# A minibinder at the surface of a Campylobacter XRE regulator

The starting design is a helical minibinder of 93 residues that rests mainly its first and fourth helices against an XRE family transcriptional regulator from Campylobacter.

Target: MENLKWKLSKSLKTAMRQKDIDTFTLAKIAEETYAKAHANNDLDVRQEVFKVIDEYASEVNLEILDLVCKILGSSIKFGESGDF

Starting design: SDEDAHDALRDILHPLLDEAAQARVSDALVALGRDRTGSPEEKAREVLETILRVADPEARRILEAREPELERLAVRSVRYNEAFFEDIRRRRQ

The two are predicted to dock like this:
Amino acid sequence: MENLKWKLSKSLKTAMRQKDIDTFTLAKIAEETYAKAHANNDLDVRQEVFKVIDEYASEVNLEILDLVCKILGSSIKFGESGDF
Amino acid sequence: SDEDAHDALRDILHPLLDEAAQARVSDALVALGRDRTGSPEEKAREVLETILRVADPEARRILEAREPELERLAVRSVRYNEAFFEDIRRRRQ
């Protein structure tokens, strides 16, 4: 049976490959972006990114998921680069 | 890359393990990645033993037939996890 978290993980991995970004780099970008918007540092953003990518995690932080999608989605859209 | 090997391991395990078993393997990889002792090879053996222990008998037979391949992927998957937790520790300084 299809697993929605598995399908999400695979979709994100595909987008990451297209941008030539590994999980390590994605986590760094997300951490830096999150820190600009939040003074509170209680959230381990890098760990939350790992959970978003790991299809086995039982809980995913939706704010971090949205952030990851924005980081990856902005480079996937058709635009000035002409990627297709 | 070590992430590619980790992803390949996940792809092999996904259709063969139930959701609870997949979670146990993931938990083992996380724990071993955080553990600063032991070699990646020793940890990979532990991961493989966990995989075989949590698999039902039919899945275990399939996985045992590919044990050399799985062990090679597990070494790199362990290194991938170790690198991630080392980076987290460095950032908390």

Helix 1 meets target W6 and the basic K10, K13 and R17, helix 2 reaches target Y56, and helix 4 covers target F24, R46 and F50. Structures and outcomes alike are computed, not measured: each effect comes from comparing how a structure prediction model rates the interfaces. Every round mutates the baseline, the best binder so far, which changes only when a variant beats it.

## The contacts of helices 1 and 4

What do R10A and F84L do? Binder R10 hydrogen-bonds to target S9 and forms a salt bridge with E55, close to the like-charged K13. Binder F84 lies against target F24, A27, R46 and F50.

The modelled interaction gets weaker, and the binder cannot be placed reliably. Shortening two well-connected side chains may remove too much support.

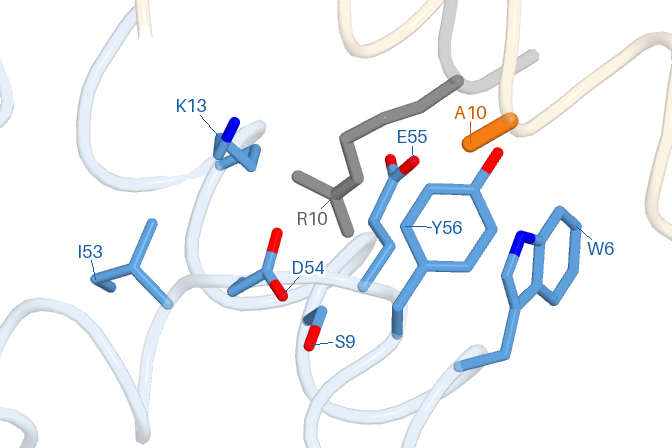
R10A near target S9, K13 and E55, with the old side chain gray, the new one orange and target residues blue. Dashes in these pictures mark polar contacts in a single prediction; only those that persist from model to model count as bonds in the text.

How do D7S, D11N, E19L and R91Y fare? Binder D7 and D11 pair with target K13 and K10, while E19 grazes target N3 and R91 leans on target R46.

They leave the modelled interaction much weaker and the pose uncertain. Removing the acids that face both lysines is a plausible cause, though no mutation is tested alone.

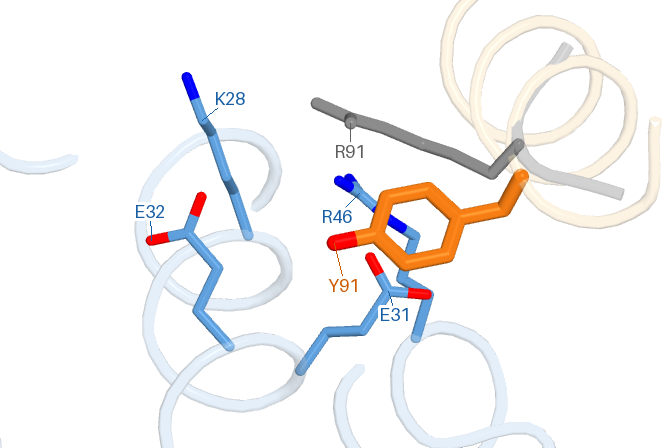
R91Y near target K28, E31 and R46, overlaid on the baseline pose.

What if R10A comes with I88T? Binder R10 bridges to target E55, and I88 rests against target R46.

The modelled interaction weakens sharply, with no dependable placement. Since the drop exceeds that of the first round, I88T appears to be a costlier companion to R10A than F84L is.

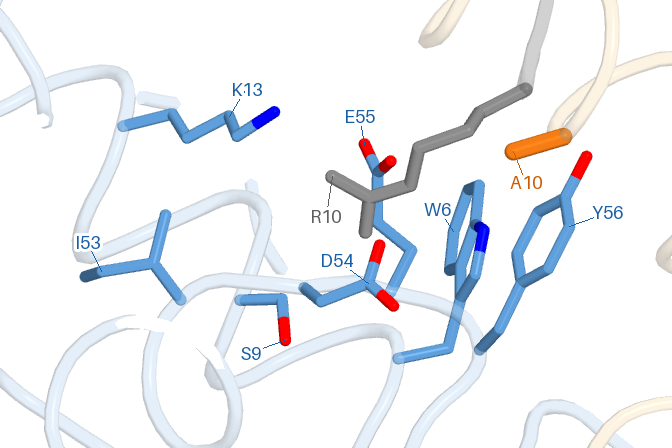
R10A beside target W6, K13, E55 and Y56.

What follows from E3N, Q22M, Y80N and R91W? Binder E3 pairs with target K13, and both E3 and Y80 hydrogen-bond to target T23. Binder Q22 bonds to target Y56, and R91 touches target R46.

A far weaker modelled interaction follows, and the pose is unresolved. Changing both partners of target T23 may contribute.

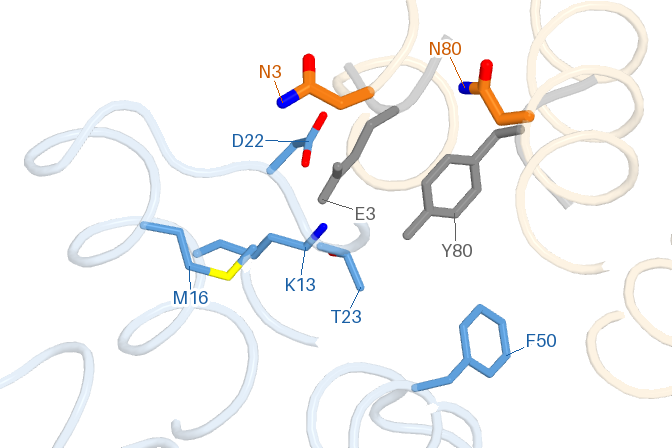
E3N and Y80N near target K13, T23 and F50, overlaid on the baseline pose.

What about E3G with Y80I? Besides sharing target T23, binder E3 contacts target K13 and Y80 contacts target F50.

Again the modelled interaction is much weaker, without a trustworthy pose. Neither new side chain can form hydrogen bonds, which suggests that the polar contacts here matter. Glycine may also loosen the helix.

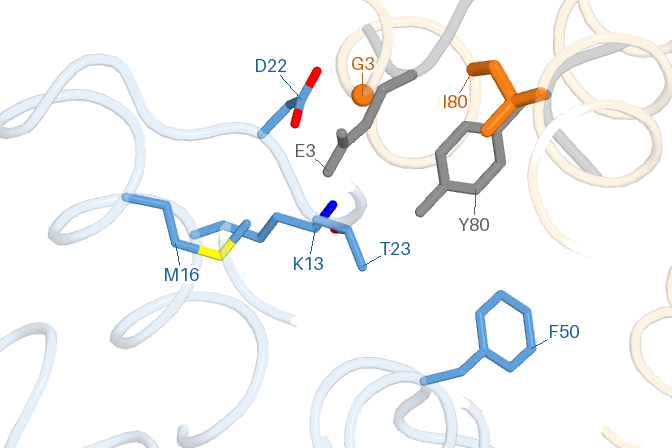
E3G and Y80I near target K13, T23 and F50, overlaid on the baseline pose.

## Around the target's D54 to Y56 loop

What happens when S26G joins R10A and F84L? Binder S26 hydrogen-bonds to target D54 and touches Y56. Binder R10 pairs with target E55, and F84 covers target F24 and F50.

The modelled interaction gets stronger, and all three mutations enter the baseline. Binder A10 now lies against target E55 and Y56, bonding to Y56 through its backbone. Binder H6 reaches target D54 and Y56, and L84 retains target F24 and F50, though some bonds to T23 disappear. Only S26G separates this from the first round, so it makes the difference in this setting, perhaps by giving the target loop room to settle against helix 1.

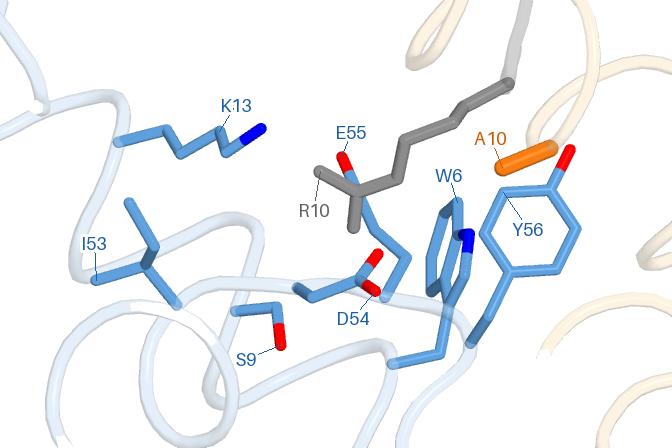
R10A beside target D54, E55 and Y56.

How does this baseline respond to D11E and Q22E? Binder D11 forms a salt bridge with target K10, and Q22 rests on target Y56.

Its modelled interaction becomes much weaker. The mutations are modest, one lengthening an acid and the other adding a charge, and there is no reliable structure to explain the drop.

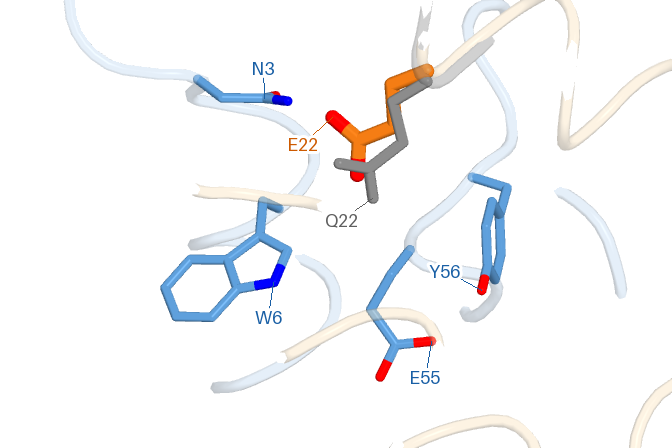
Q22E near target N3, W6 and Y56, overlaid on the baseline pose.

What is the effect of V30T, E46R, N81R and F85T? Binder V30, E46 and N81 have no consistent target partner, and F85 only brushes target Q47.

Together they strengthen the modelled interaction and are carried forward. Binder R81 forms a salt bridge with target D54, while the other three make no lasting contact. Elsewhere, binder L13 gains target Y56 and D87 gains target F50. The new charge pair is the most visible explanation, but its contribution is not isolated.

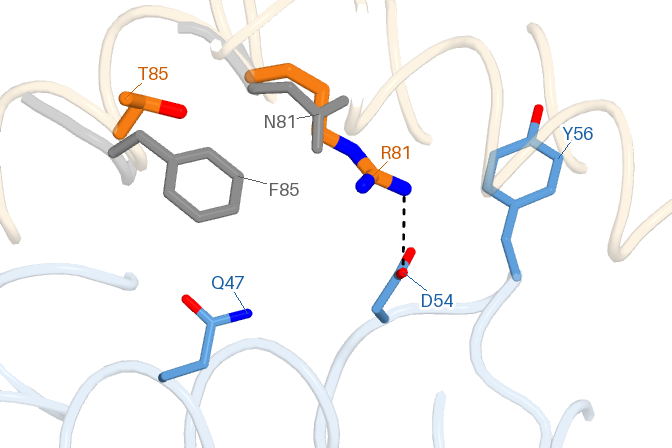
N81R and F85T with target Q47, D54 and Y56.

## The patch around target F24 and F50

Where do D11E, L84F and I88T lead? Binder D11 contacts target W6 and K10, L84 sits on target F24 and F50, and I88 on target Q47 and F50.

They lead to a weaker modelled interaction. Binder E11 keeps the same partners, F84 touches more of the target, and T88 hydrogen-bonds to target R46 in place of its former contacts. The wider reach of phenylalanine may not make up for the lost nonpolar packing of isoleucine.

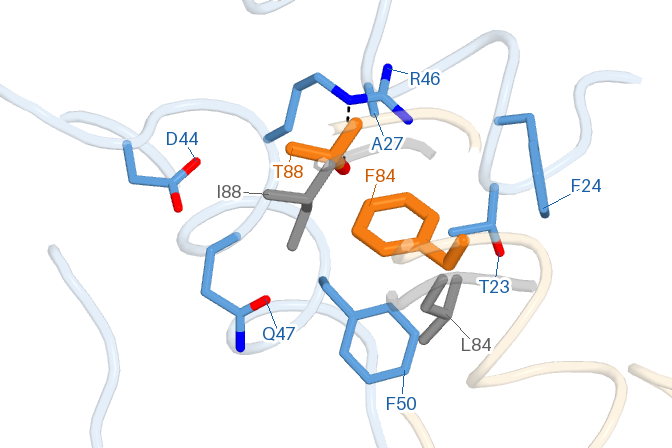
L84F and I88T among target F24, R46, Q47 and F50.

And R34Q, D87M and I88T? Binder R34 skims target Q47, D87 touches target F24 and F50 while pairing with R46, and I88 lies on target Q47 and F50.

Here too the modelled interaction weakens. Binder M87 spreads across the patch but cannot form the salt bridge, T88 makes only glancing contact, and Q34 has no regular partner. Binder R92 also loses target D44. The missing charge pairs and thinner packing at binder position 88 probably outweigh what methionine adds.

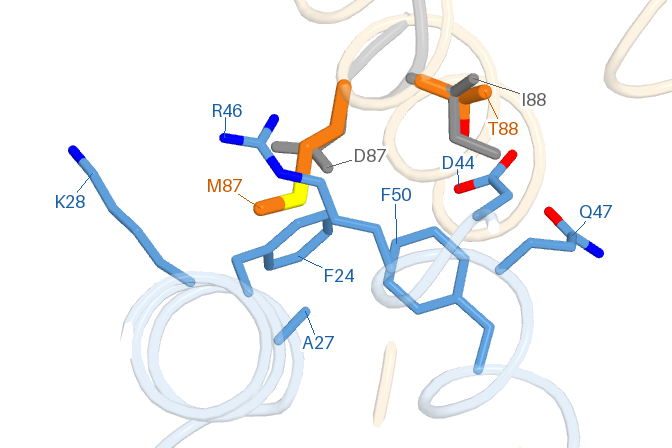
D87M and I88T among target F24, D44, R46 and F50.

What comes of E3L, D11P and L84V? Binder E3 engages target K13 and T23, D11 meets target W6 and K10, and L84 covers target F24 and F50.

The modelled interaction loses a great deal of strength. Binder V84 keeps both aromatic partners, but L3 only touches target F24, and P11 only target W6. Binder D7 also loses its bridge to target K13. The loss of these lysine pairings is the likely cause, and proline may distort helix 1.

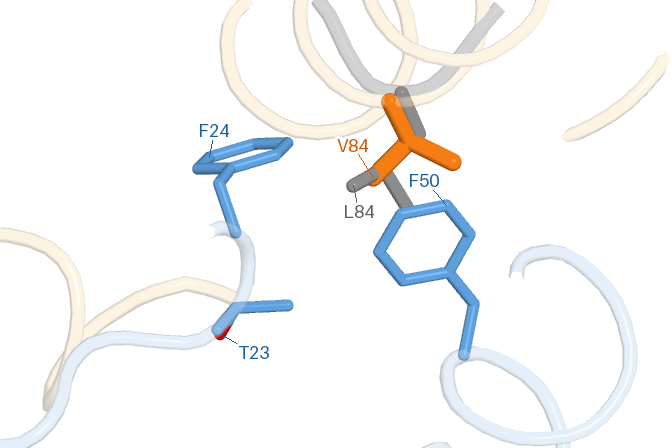
L84V with target T23, F24 and F50.

## Target W6, K10, K13 and their surroundings

What do D11E and Q22E do on the present baseline? Binder D11 contacts target W6 and K10, while Q22 now only grazes target Y56.

This time the modelled interaction is stronger, and both mutations are kept. Binder E11 holds its contacts and also lies along target K10, perhaps thanks to its extra length, while E22 lightly touches target W6 and Y56. Binder H6 bonds to target E55 and E3 to the backbone of target T23, although helix 1 gives up packing against target Y56. The same pair was very costly before V30T, E46R, N81R and F85T arrived, so its effect appears to depend on the background.

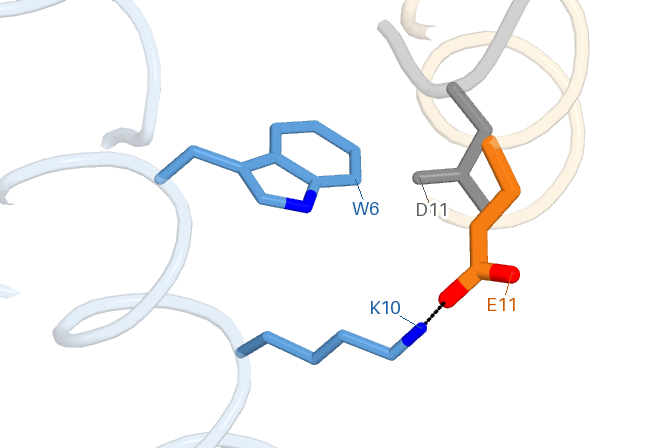
D11E beside target W6 and K10.

How do E3Y, E22I and R91E play out? Binder E3 bonds to target K13 and T23, E22 brushes target W6 and Y56, and R91 sits against the like-charged target R46.

The result is a much weaker modelled interaction. Binder E91 gains a salt bridge with target R46 but lies near target E31, and I22 settles on target Y56. Binder Y3 merely leans on target K13, so the lost polar bonds there may outweigh those gains.

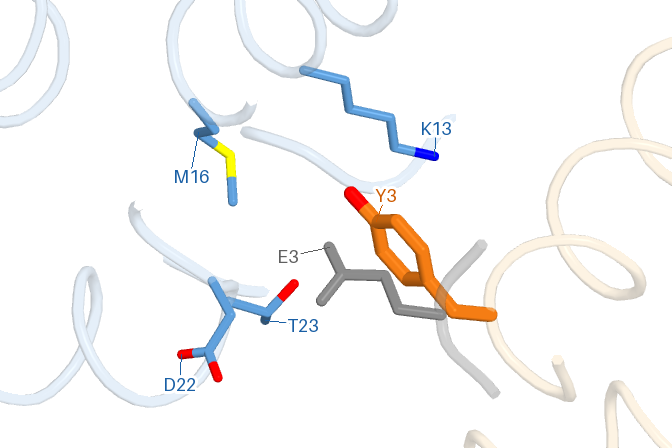
E3Y near target K13, D22 and T23.

What about E3D, H6F, L13V and L84M? Binder E3 holds target K13 and T23, H6 bonds to target E55, L13 skims target Y56, and L84 rests on target F24 and F50.

The modelled interaction falls off steeply, and no clear pose emerges. Aspartate may be too short and phenylalanine cannot replace histidine's hydrogen bond, but the effects cannot be separated.

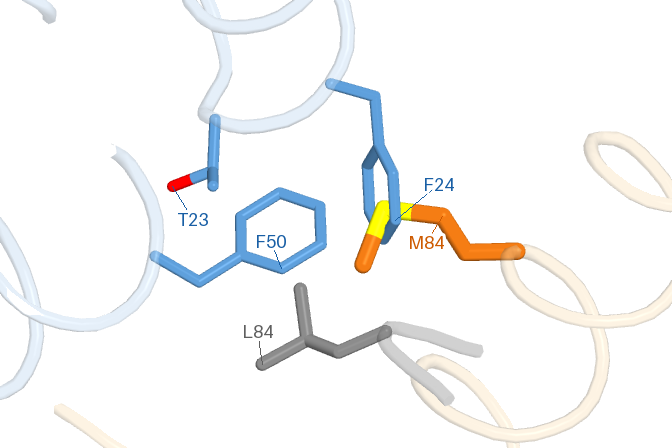
L84M near target T23, F24 and F50, overlaid on the baseline pose.

What changes with D7F, A83G and R91Q? Binder D7 pairs with target K13, A83 touches target F24, and R91 lies along target R46.

The modelled interaction is far weaker and the placement doubtful. Phenylalanine removes a charge partner for the lysine, and glycine may cost helix 4 both packing and stability.

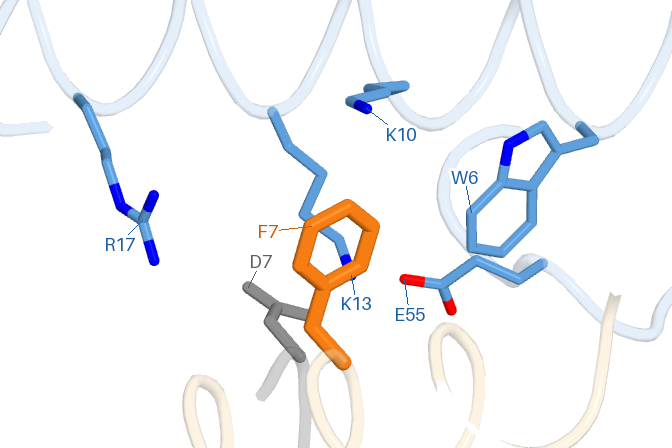
D7F among target W6, K10, K13, R17 and E55.

## The contacts at target T23 and Y56

How does the design take E19Y and Y80E? Binder E19 just reaches target N3, while Y80 hydrogen-bonds to target T23 and lies against F24.

Its modelled interaction weakens greatly, leaving the pose unsettled. Trading an aromatic ring for a charge beside target F24 seems the likelier cause, given how little binder E19 touches.

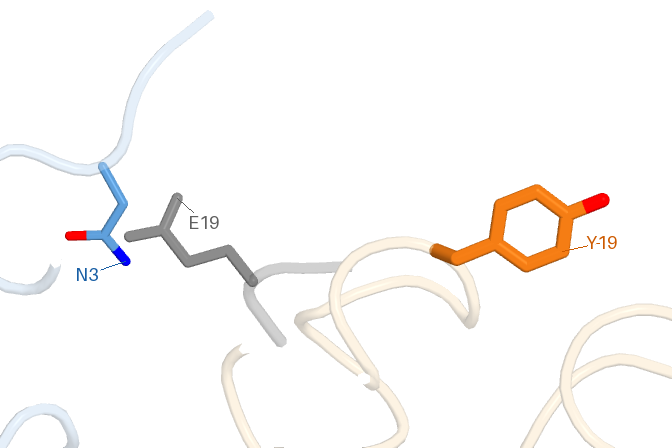
E19Y near target N3, overlaid on the baseline pose.

What results from E3D, A10S, Y80F and D87E? Binder E3 and Y80 both bond to target T23, A10 fits against target W6 and E55, and D87 pairs with target R46.

Although each swap is conservative, the modelled interaction gets much weaker and yields no credible pose. These contacts may depend on exact side-chain length and on the tyrosine hydroxyl.

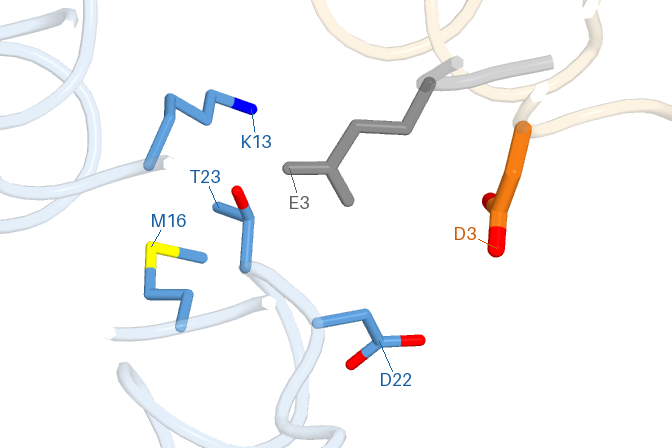
E3D near target K13, D22 and T23, overlaid on the baseline pose.

What do G26R and L84F bring? Binder G26 has only a faint contact with target Y56, and L84 sits on target F24 and F50.

They bring a far weaker modelled interaction. Binder R26 lies against target Y56 and bonds to its backbone, and binder H6, A10 and L29 also gain that tyrosine. Binder F84 keeps target F50 but loses F24. The contacts alone do not explain so large a drop, though the added bulk may disturb the fit.

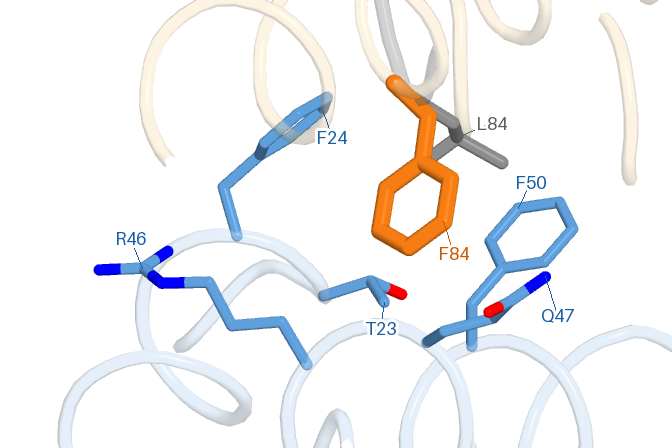
L84F among target F24, R46, Q47 and F50.

## The interface as a whole

The best design comes from the second round to try D11E with Q22E. It carries R10A, D11E, Q22E, S26G, V30T, E46R, N81R, F84L and F85T. Its modelled interaction is much stronger than that of the start, and its interface is predicted with confidence.

Final design: SDEDAHDALAEILHPLLDEAAEARVGDALTALGRDRTGSPEEKARRVLETILRVADPEARRILEAREPELERLAVRSVRYREALTEDIRRRRQ

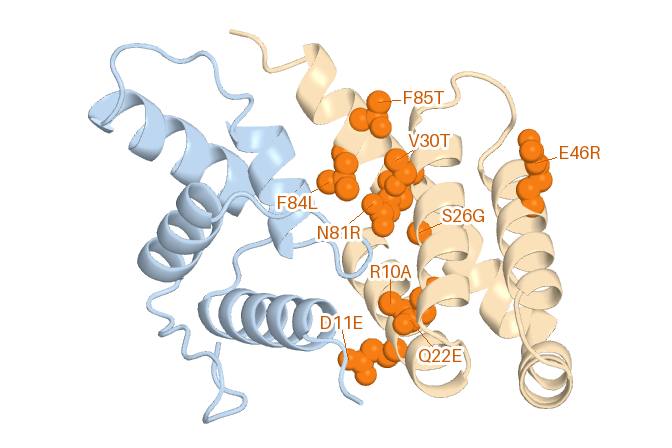
The final complex, with the target pale blue, the binder pale orange and side chains that differ from the start as orange spheres.

On helix 1, the predictions favor acids facing the target's lysines: binder E3 and D7 for K13, and E11 for K10. Binder E3 and Y80 also hydrogen-bond to target T23, while A10, E11 and H14 rest against target W6. Near the target's D54 to Y56 loop, the preference is for small residues at binder positions 10 and 26 together, with binder H6 bonding to target E55 and R81 pairing with target D54.

On helix 4, they favor aliphatic side chains over the target's F24 and F50 patch, supplied by binder A83, L84 and I88. Salt bridges border it, from binder D87 to target R46 and from binder R92 to target D44.

Because the mutations come in groups, the cautions are patterns rather than isolated effects. Every round that replaces binder E3, D7, Y80 or R91 gives a much weaker modelled interaction. The predictions favor keeping those residues and avoiding threonine at 88, proline at 11, and added bulk at 26 and 84 together.